The target is the phosphocarrier protein HPr from Gammaproteobacteria.

Target sequence: MTSQLKTNLSNTSLLKTPLLKTSVSCEVVNIKGLHARAAARIVTTANQFDSTVTVTHKENIAPANSLIKLLTLNAPKGSVLVFDSEGDDCMQVSEALKILVTSGFDE

Starting nanobody, numbered sequentially along its chain: QVQLQESGGGLVQAGGSLRLSCAASGRSISNYAVGWYRQAPGKEREFVATILVIGIALYADSVKGRFTISRDNAKNTVYLQMNSLKPEDTAVYYCAARPGTSGLNPVSANSYDYWGQGTQVTVSS

The two are predicted to dock like this:
């Protein structure tokens, strides 16, 4: 797995520190897909970081810290999830979530 | 509170291996992220590896592929297996712990509340 992610810096004000953003996509590989326990593992993982994370499946978007909204993504095995992270540790949370998804949500 | 004690350091030739242990007491570390940091003389403390709650591991680029972090919650202990050691790995190695709910950058030393006293690793050429 590559750890090299492109960082986008947005320059919105002379008085603000630039915010880091990253976007990674991962394929769901476990038999049950993004079910309740898998979604709970996303929440637990994301809550260990400072960055804000959203998860996209097709047209549906959910915050990574909301179990119920994650379940509405309807992402079976084979689905592609996109994680968009913003904050100082966005590269680290993205790596952690990619590891989680590609391991089959540690199932 | 959590008390941490590192062990397993020592002198080893380049190319060799060591396994460090971080034994925790006071509380179970099952809901803690536990990391390893190292400090060589005259340098700032640098991130080596962390193992998050539920077992996800993150590594500094300089140690990826050579070091493996693992946890054994039943023994309340985290390990750092260090293979293919280089003289540049010479440092005091510290373990550190923080609650999994901290919501801070887990590769930043400032995010860790509890620290061990360190164990010396010396890699000779």
């Amino acid at each position: 797995m590559t750890s090299q992610l492109k960082t986008n810096l947005s320059n919105t004000s002379l008085l603000k520190t630039p915010l880091l953003k990253t976007s990674v996509s991962c394929e769901v590989v476990n038999i049950k897909g993004l079910h309740a326990r898998a979604a709970a593992r996303i929440v637990t993982t994301a809550n260990q970081f400072d960055s804000t994370v959203t998860v996209t499946h097709k047209e549906n978007i959910a915050p990574a810290n909301s179990l119920i909204k994650l379940l509405t993504l309807n992402a079976p095995k084979g689905s592609v999830l996109v994680f968009d992270s913003e904050g100082d540790d966005c590269m680290q949370v993205s790596e952690a979530l990619k590891i989680l998804v590609t391991s089959g949500f540690d199932e | 509170q959590v008390q941490l004690q590192e062990s397993g350091g020592g002198l080893v030739q380049a190319g060799g291996s060591l396994r460090l242990s971080c034994a925790a007491s006071g509380r179970s570390i099952s809901n803690y992220a536990v990391g390893w940091y190292r400090q060589a003389p005259g340098k700032e403390r640098e991130f080596v590896a962390t193992i998050l709650v539920i077992g996800i591991a993150l590594y500094a680029d300089s140690v990826k592929g050579r070091f493996t972090i693992s946890r054994d919650n039943a023994k309340n202990t985290v390990y750092l297996q260090m293979n293919s050691l280089k003289p540049e790995d010479t440092a005091v190695y510290y373990c550190a712990a923080r609650p999994g709910t901290s919501g801070l950058n887990p590769v930043s030393a400032n995010s860790y509340d509890y620290w061990g006293q360190g164990t010396q690793v010396t890699v000779s050429s």

All structures and binding effects here are predicted by computation, not measured.

## Candidate 1

Binder L58 in CDR2 rests against target F49, E95 and A96, while G100 in CDR3 grazes target N47 and Q48. What happens with L58->M and G100->H together?

Predicted binding is much weaker than for the starting nanobody, which remains the working design. No reliable bound structure emerges, and either replacement could be responsible.

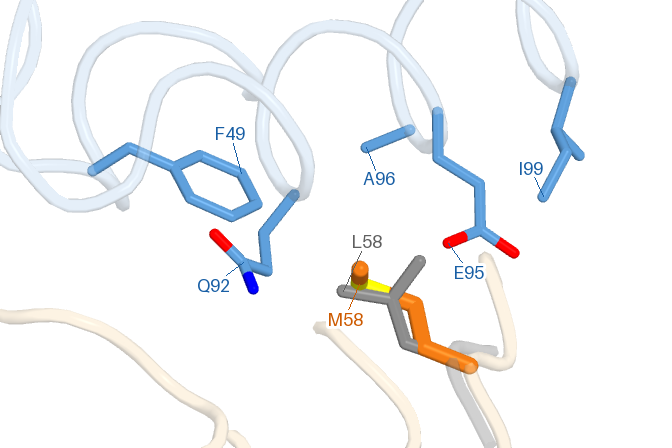
L58->M near target F49, E95 and A96, with the old side chain gray, the new one orange and target residues blue. Only one of the repeated predictions is pictured each time, with dashes for its possible hydrogen bonds; the text goes by what most predictions agree on, which may be fewer bonds.

## Candidate 2

I54 in CDR2 lies against target R41. How does I54->W fare?

The modelled interaction gets much weaker, and the binder's placement becomes uncertain. The bulky indole may not fit where isoleucine does.

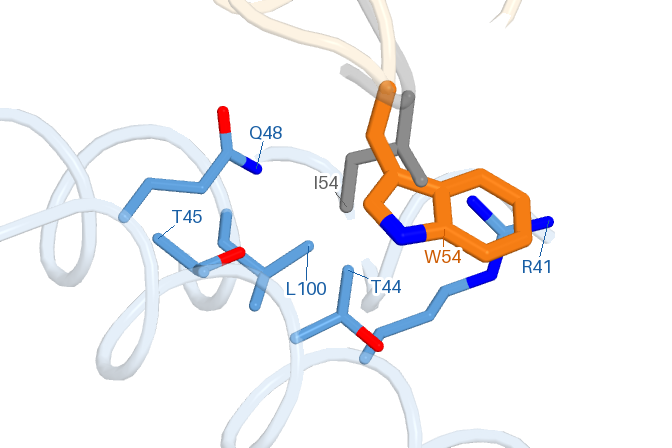
I54->W beside target R41, T44 and T45.

## Candidate 3

Binder I54 contacts target R41; in CDR3, G103 skims target N47 through D50, and P106 sits on target F49. What do I54->T, G103->A and P106->L do?

They make predicted binding much weaker, leaving no dependable complex. Threonine offers less nonpolar surface, and losing proline may loosen the loop, but neither effect is isolated.

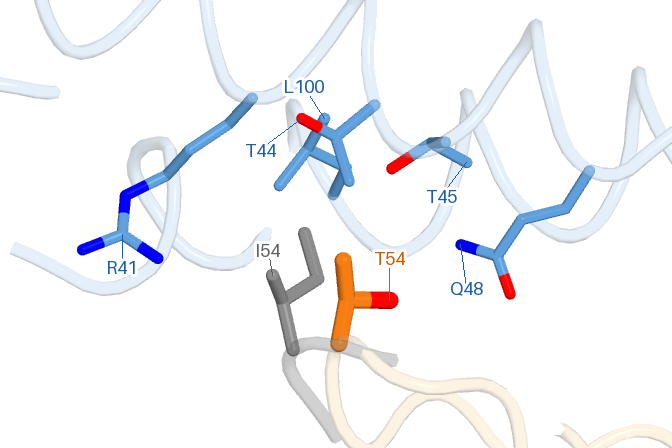
I54->T near target R41, T44 and T45.

## Candidate 4

A57 in CDR2 only brushes target I99. What follows from A57->I?

The modelled interaction gets much weaker, with no clear binding arrangement. So faint an original contact does not explain this; perhaps the larger side chain disturbs CDR2 itself.

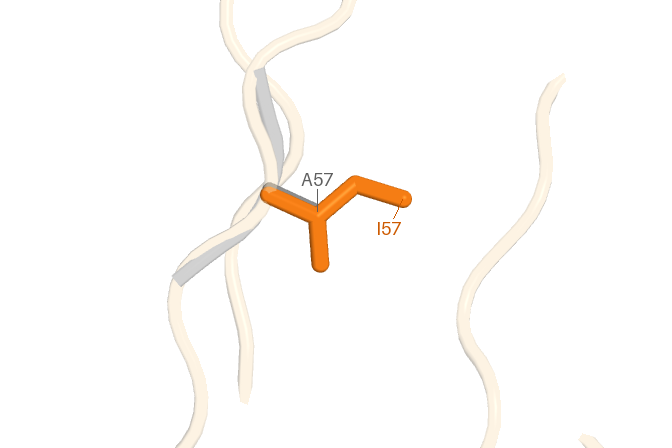
A57->I, with no target residue close enough to be drawn.

## Candidate 5

Binder G103 lightly touches target N47 through D50. What does G103->A do alone?

Predicted binding is about the same, and the working design keeps glycine. Alanine makes the same glancing contacts, suggesting that the loss in candidate 3 involves its other replacements.

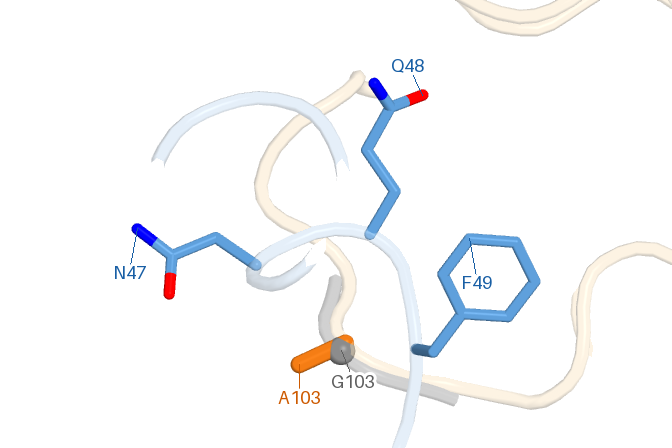
G103->A beside target N47, Q48 and F49.

## Candidate 6

L52 in CDR2 leans on target F49. How does the interface respond to L52->H?

Predicted binding becomes much weaker, and the binder cannot be placed with confidence. A polar imidazole probably suits the phenyl ring's surroundings less well than leucine does.

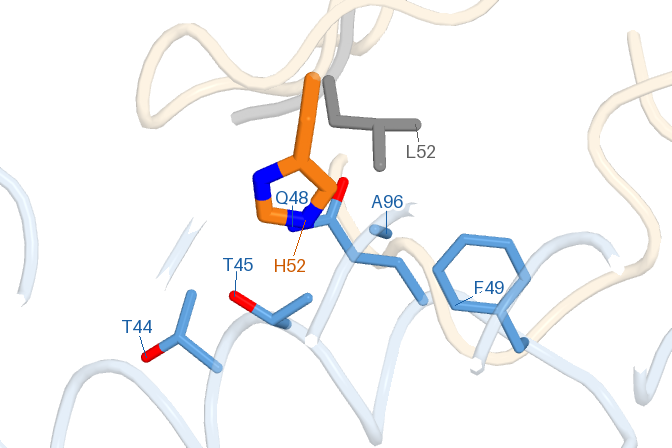
L52->H laid onto the earlier design's pose, near target Q48 and F49.

## Candidate 7

S108 in CDR3 has no consistent contact with the target. What comes of S108->R?

The modelled interaction gets stronger, and R108 joins the working design. It forms a salt bridge with target D88, while binder L52 gains contact with target Q48. Arginine's length likely brings a positive charge to an acid that serine cannot reach.

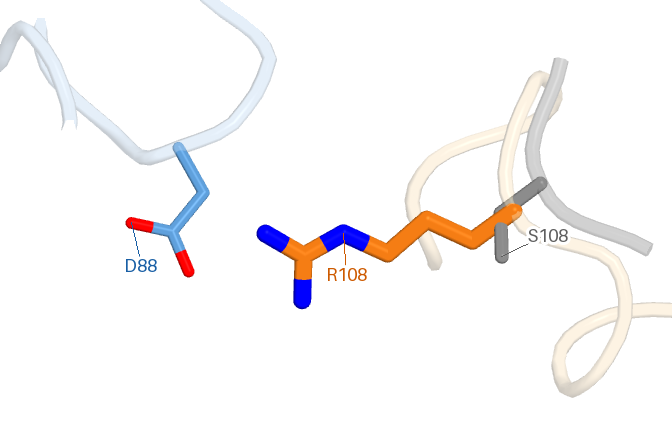
S108->R beside target D88.

## Candidate 8

Binder V53 lies against target Q48 and hydrogen-bonds to it through its own backbone, while binder R98 bonds to that glutamine's backbone. Binder L58 covers target F49, E95 and A96. What about V53->Y, L58->F and R98->L?

Predicted binding is much weaker, without a trustworthy bound structure. The aromatic rings may crowd CDR2, and leucine cannot supply arginine's side-chain hydrogen bond, though the causes cannot be separated.

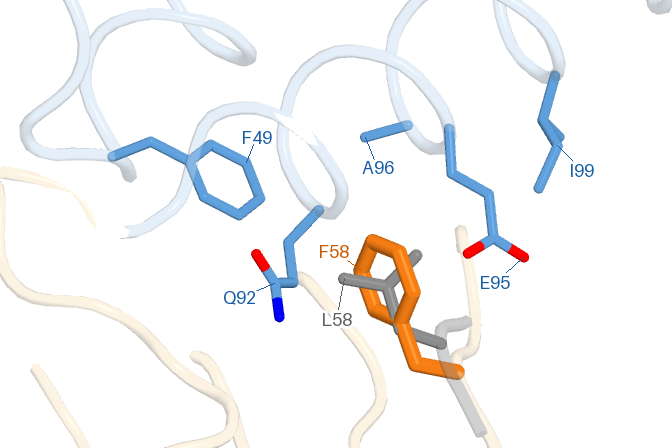
L58->F near target F49, E95 and A96.

## Candidate 9

In CDR3, T101 just reaches target N47, and G103 skims target N47 through D50. Where do T101->L and G103->R lead?

They lead to stronger predicted binding, and both are carried forward. L101 settles against target T44 and N47. R103 lies along target N47, hydrogen-bonding to it, including backbone to backbone, and to the backbone of target S51. The longer side chains seem to engage a little-used polar edge, although their separate shares are unknown.

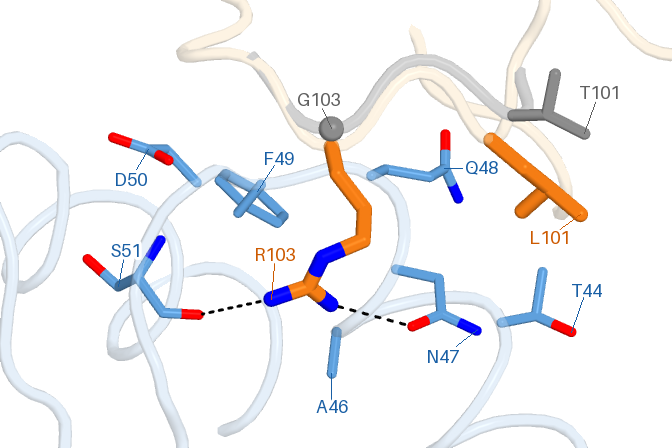
G103->R and T101->L near target T44, N47 and S51.

## Candidate 10

Binder L52 contacts target F49, binder V53 holds target Q48, and binder G100 grazes target N47 and Q48. How do L52->R, V53->L and G100->S fare?

The modelled interaction gets much weaker, and its geometry is unresolved. A charge beside target F49 is a plausible cause, consistent with L52->H, but the other replacements may contribute.

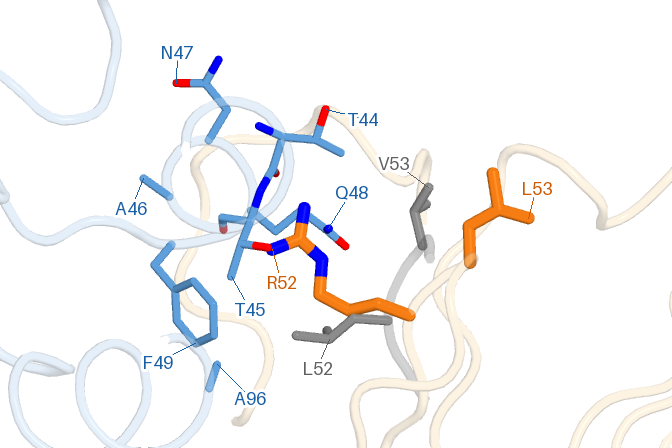
L52->R and V53->L laid onto the earlier design's pose, near target Q48 and F49.

## Candidate 11

Along CDR3, L101 meets target T44 and N47, N105 meets target D89, and V107 meets target Q92. What results from L101->Y, N105->D and V107->Y?

Predicted binding is much weaker, and no convincing complex forms. The new aspartate might repel target D89, or the tyrosines might be too large.

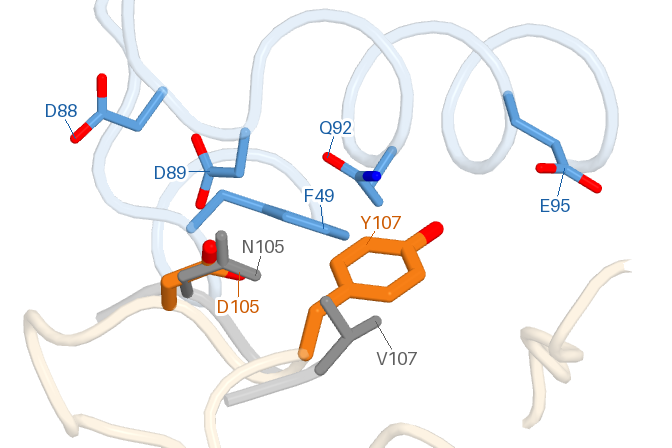
N105->D and V107->Y laid onto the earlier design's pose, near target D88, D89 and Q92.

## Candidate 12

Binder V53 holds target Q48, binder L101 contacts target T44 and N47, and binder L104 brushes target Q48 through D50 and D89. What do V53->L, L101->I and L104->H bring?

The modelled interaction is essentially unchanged, so none is kept. L53 retains the backbone bond and reaches target T44, which I101 gives up; H104 stays peripheral. Binder S102 gains backbone bonds with target N47 and F49, while binder I56 and L58 lose some packing. Gains and losses may cancel.

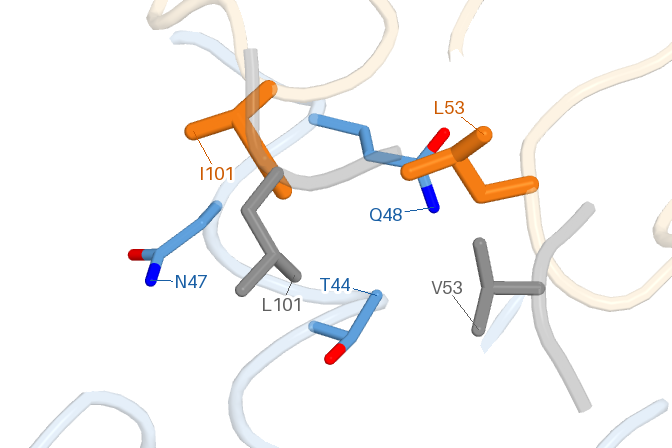
V53->L and L101->I near target T44, N47 and Q48.

## Candidate 13

Binder V53 and R98 both hydrogen-bond with target Q48, and binder L101 rests on target T44 and N47. What happens with V53->H, R98->Q and L101->T?

Predicted binding turns much weaker. H53 still bonds to target Q48, but Q98 and T101 make no lasting contact, and binder R103 loses much of its hold on target N47 and S51. Glutamine may be too short to replace R98 as a CDR3 anchor, and new contacts from binder I54 and G100 apparently do not compensate.

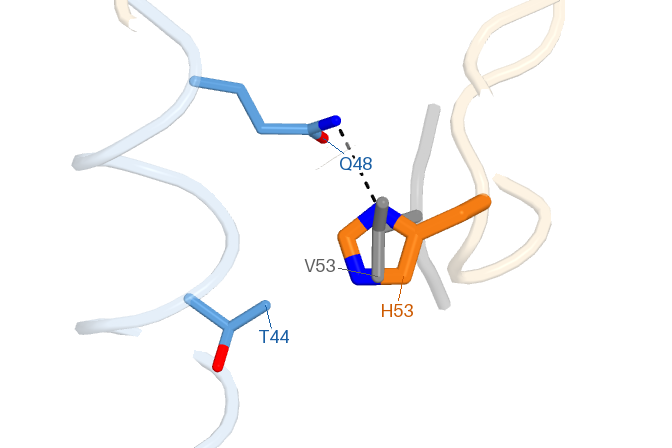
V53->H beside target T44 and Q48.

## Candidate 14

Binder R103 bonds to target N47 and S51, and binder R108 pairs with target D88. What is the effect of R103->G and R108->S?

The modelled interaction gets weaker, so both arginines stay. Glycine only skims the surface and serine loses the salt bridge, suggesting that the arginines, taken together, supply something L101 does not.

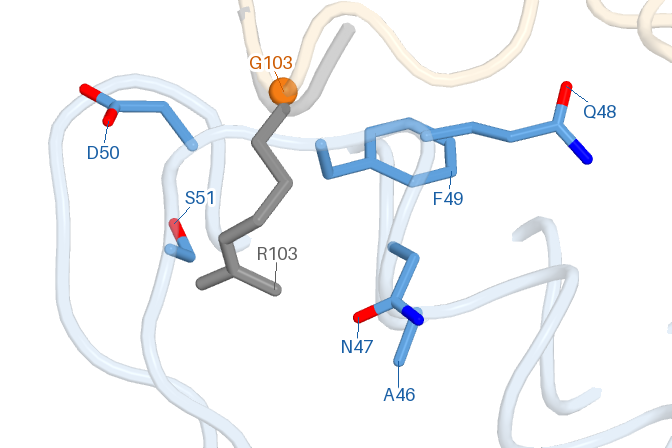
R103->G near target N47, D50 and S51.

## Candidate 15

A33 in CDR1 grazes target Q48. In CDR3, L101 contacts target T44 and N47, and S102 brushes target N47. How do A33->V, L101->N and S102->L turn out?

Predicted binding is stronger, and all three enter the working design. V33 presses against target Q48, whereas N101 and L102 touch the target only lightly. Binder L58 gains target Q92, binder I56 loses target T45, and binder R103 trades its hydrogen bonding with target N47 for the backbone of target D50. Valine may fill a gap beside target Q48, but it is not tested alone.

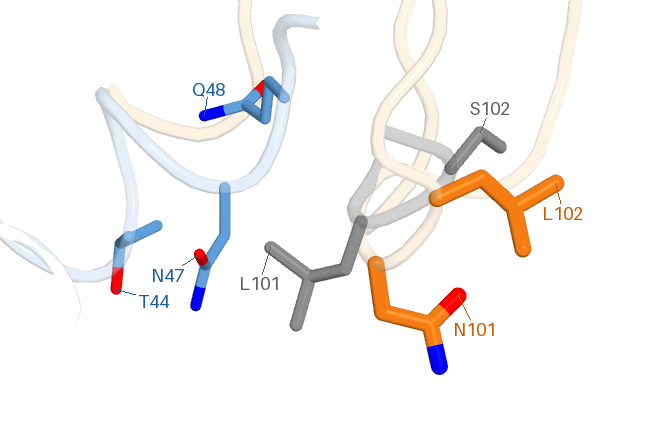
L101->N and S102->L near target T44, N47 and Q48.

## Candidate 16

I56 in CDR2 nestles against target A96, I99 and L100. What does I56->R do there?

The modelled interaction gets much weaker. R56 still touches target I99, hydrogen-bonds to target S103 and forms a salt bridge with target D106, yet binder I54 and L58 lose packing. The new polar bonds probably cannot repay the disruption of a snug hydrophobic fit.

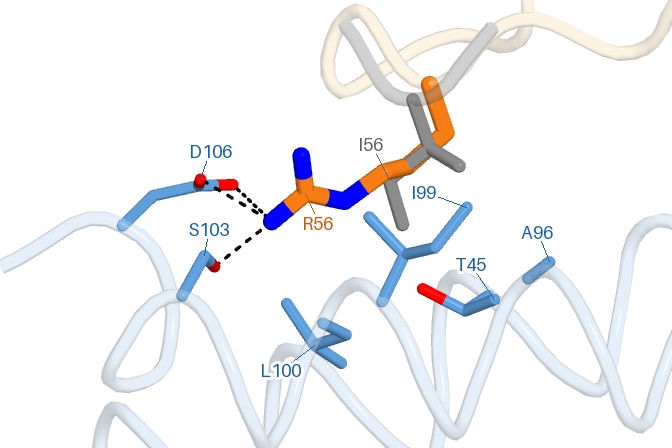
I56->R near target I99, S103 and D106.

## Candidate 17

With binder I56 still against target A96, I99 and L100, what about I56->S?

Predicted binding is again much weaker. Serine scarcely reaches target A96 and I99, and binder L58 loses target A96, although binder I54 gains target T44. Together with the arginine result, this points to a need for nonpolar bulk here.

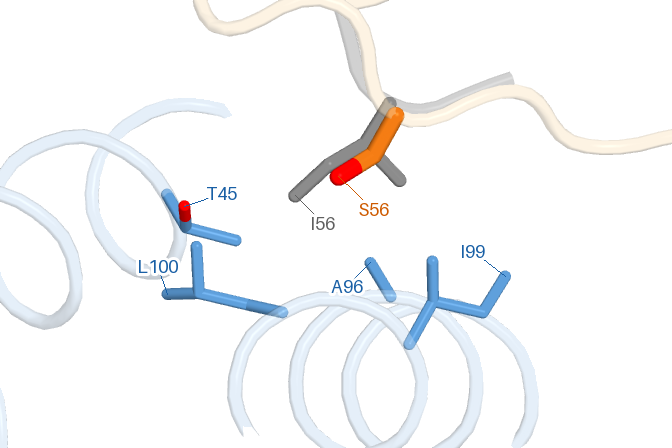
I56->S near target A96, I99 and L100.

## Candidate 18

Binder L52 sits against target Q48 and F49, while binder R103 lies on target N47 and bonds to the backbone of target D50 and S51. What follows from L52->Y and R103->K?

The modelled interaction gets much weaker, with no reliable placement. Tyrosine may overfill leucine's space, and lysine may not reproduce arginine's hydrogen bonds; either could explain the loss.

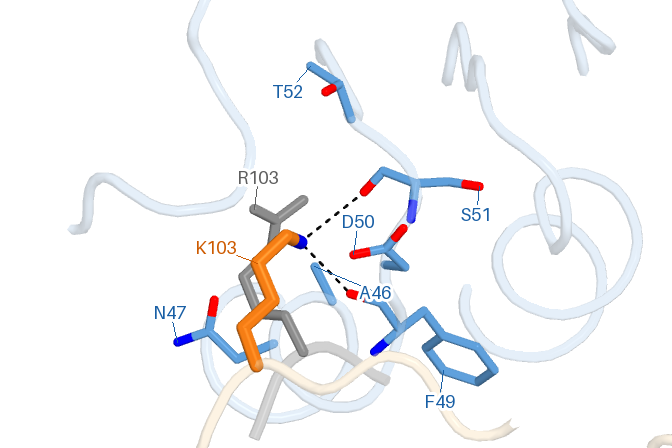
R103->K near target N47, D50 and S51.

## What the predictions favor

Candidate 15 is the best design overall, with a confidently modelled interface and much stronger predicted binding than the start. Relative to that start, it carries A33->V, T101->N, S102->L, G103->R and S108->R.

Final sequence: QVQLQESGGGLVQAGGSLRLSCAASGRSISNYVVGWYRQAPGKEREFVATILVIGIALYADSVKGRFTISRDNAKNTVYLQMNSLKPEDTAVYYCAARPGNLRLNPVRANSYDYWGQGTQVTVSS

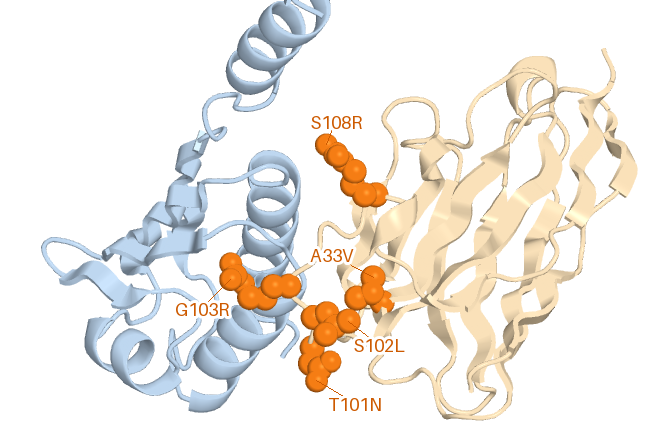
The final complex, with the target pale blue, the binder pale orange and side chains that differ from the start as orange spheres.

The predictions favor medium-sized aliphatic side chains in CDR2: L52 on target Q48 and F49, I54 on target R41, I56 on target A96, I99 and L100, and L58 between target F49 and the helix bearing Q92, E95 and A96. Binder V33, the V53 backbone and R98 engage target Q48. Binder N105, P106 and V107 meet target D89, F49 and Q92, and framework K64 pairs with target E95.

At the polar edge, the predictions favor arginines in CDR3. R103 bonds to exposed target backbone, and R108 helps as a single replacement, although its salt bridge with target D88 is not evident in the final interface. Binder position 101 accepts several side chains.

The clearest things to avoid in the binder are histidine at 52, tryptophan at 54, charged or small polar residues at 56, and isoleucine at 57. Replacements at 58, 98, 100 and 105 through 107 also accompany much weaker predicted binding, but only in combinations. Overall, the predictions favor preserving the hydrophobic CDR2 core and adding contacts around its rim.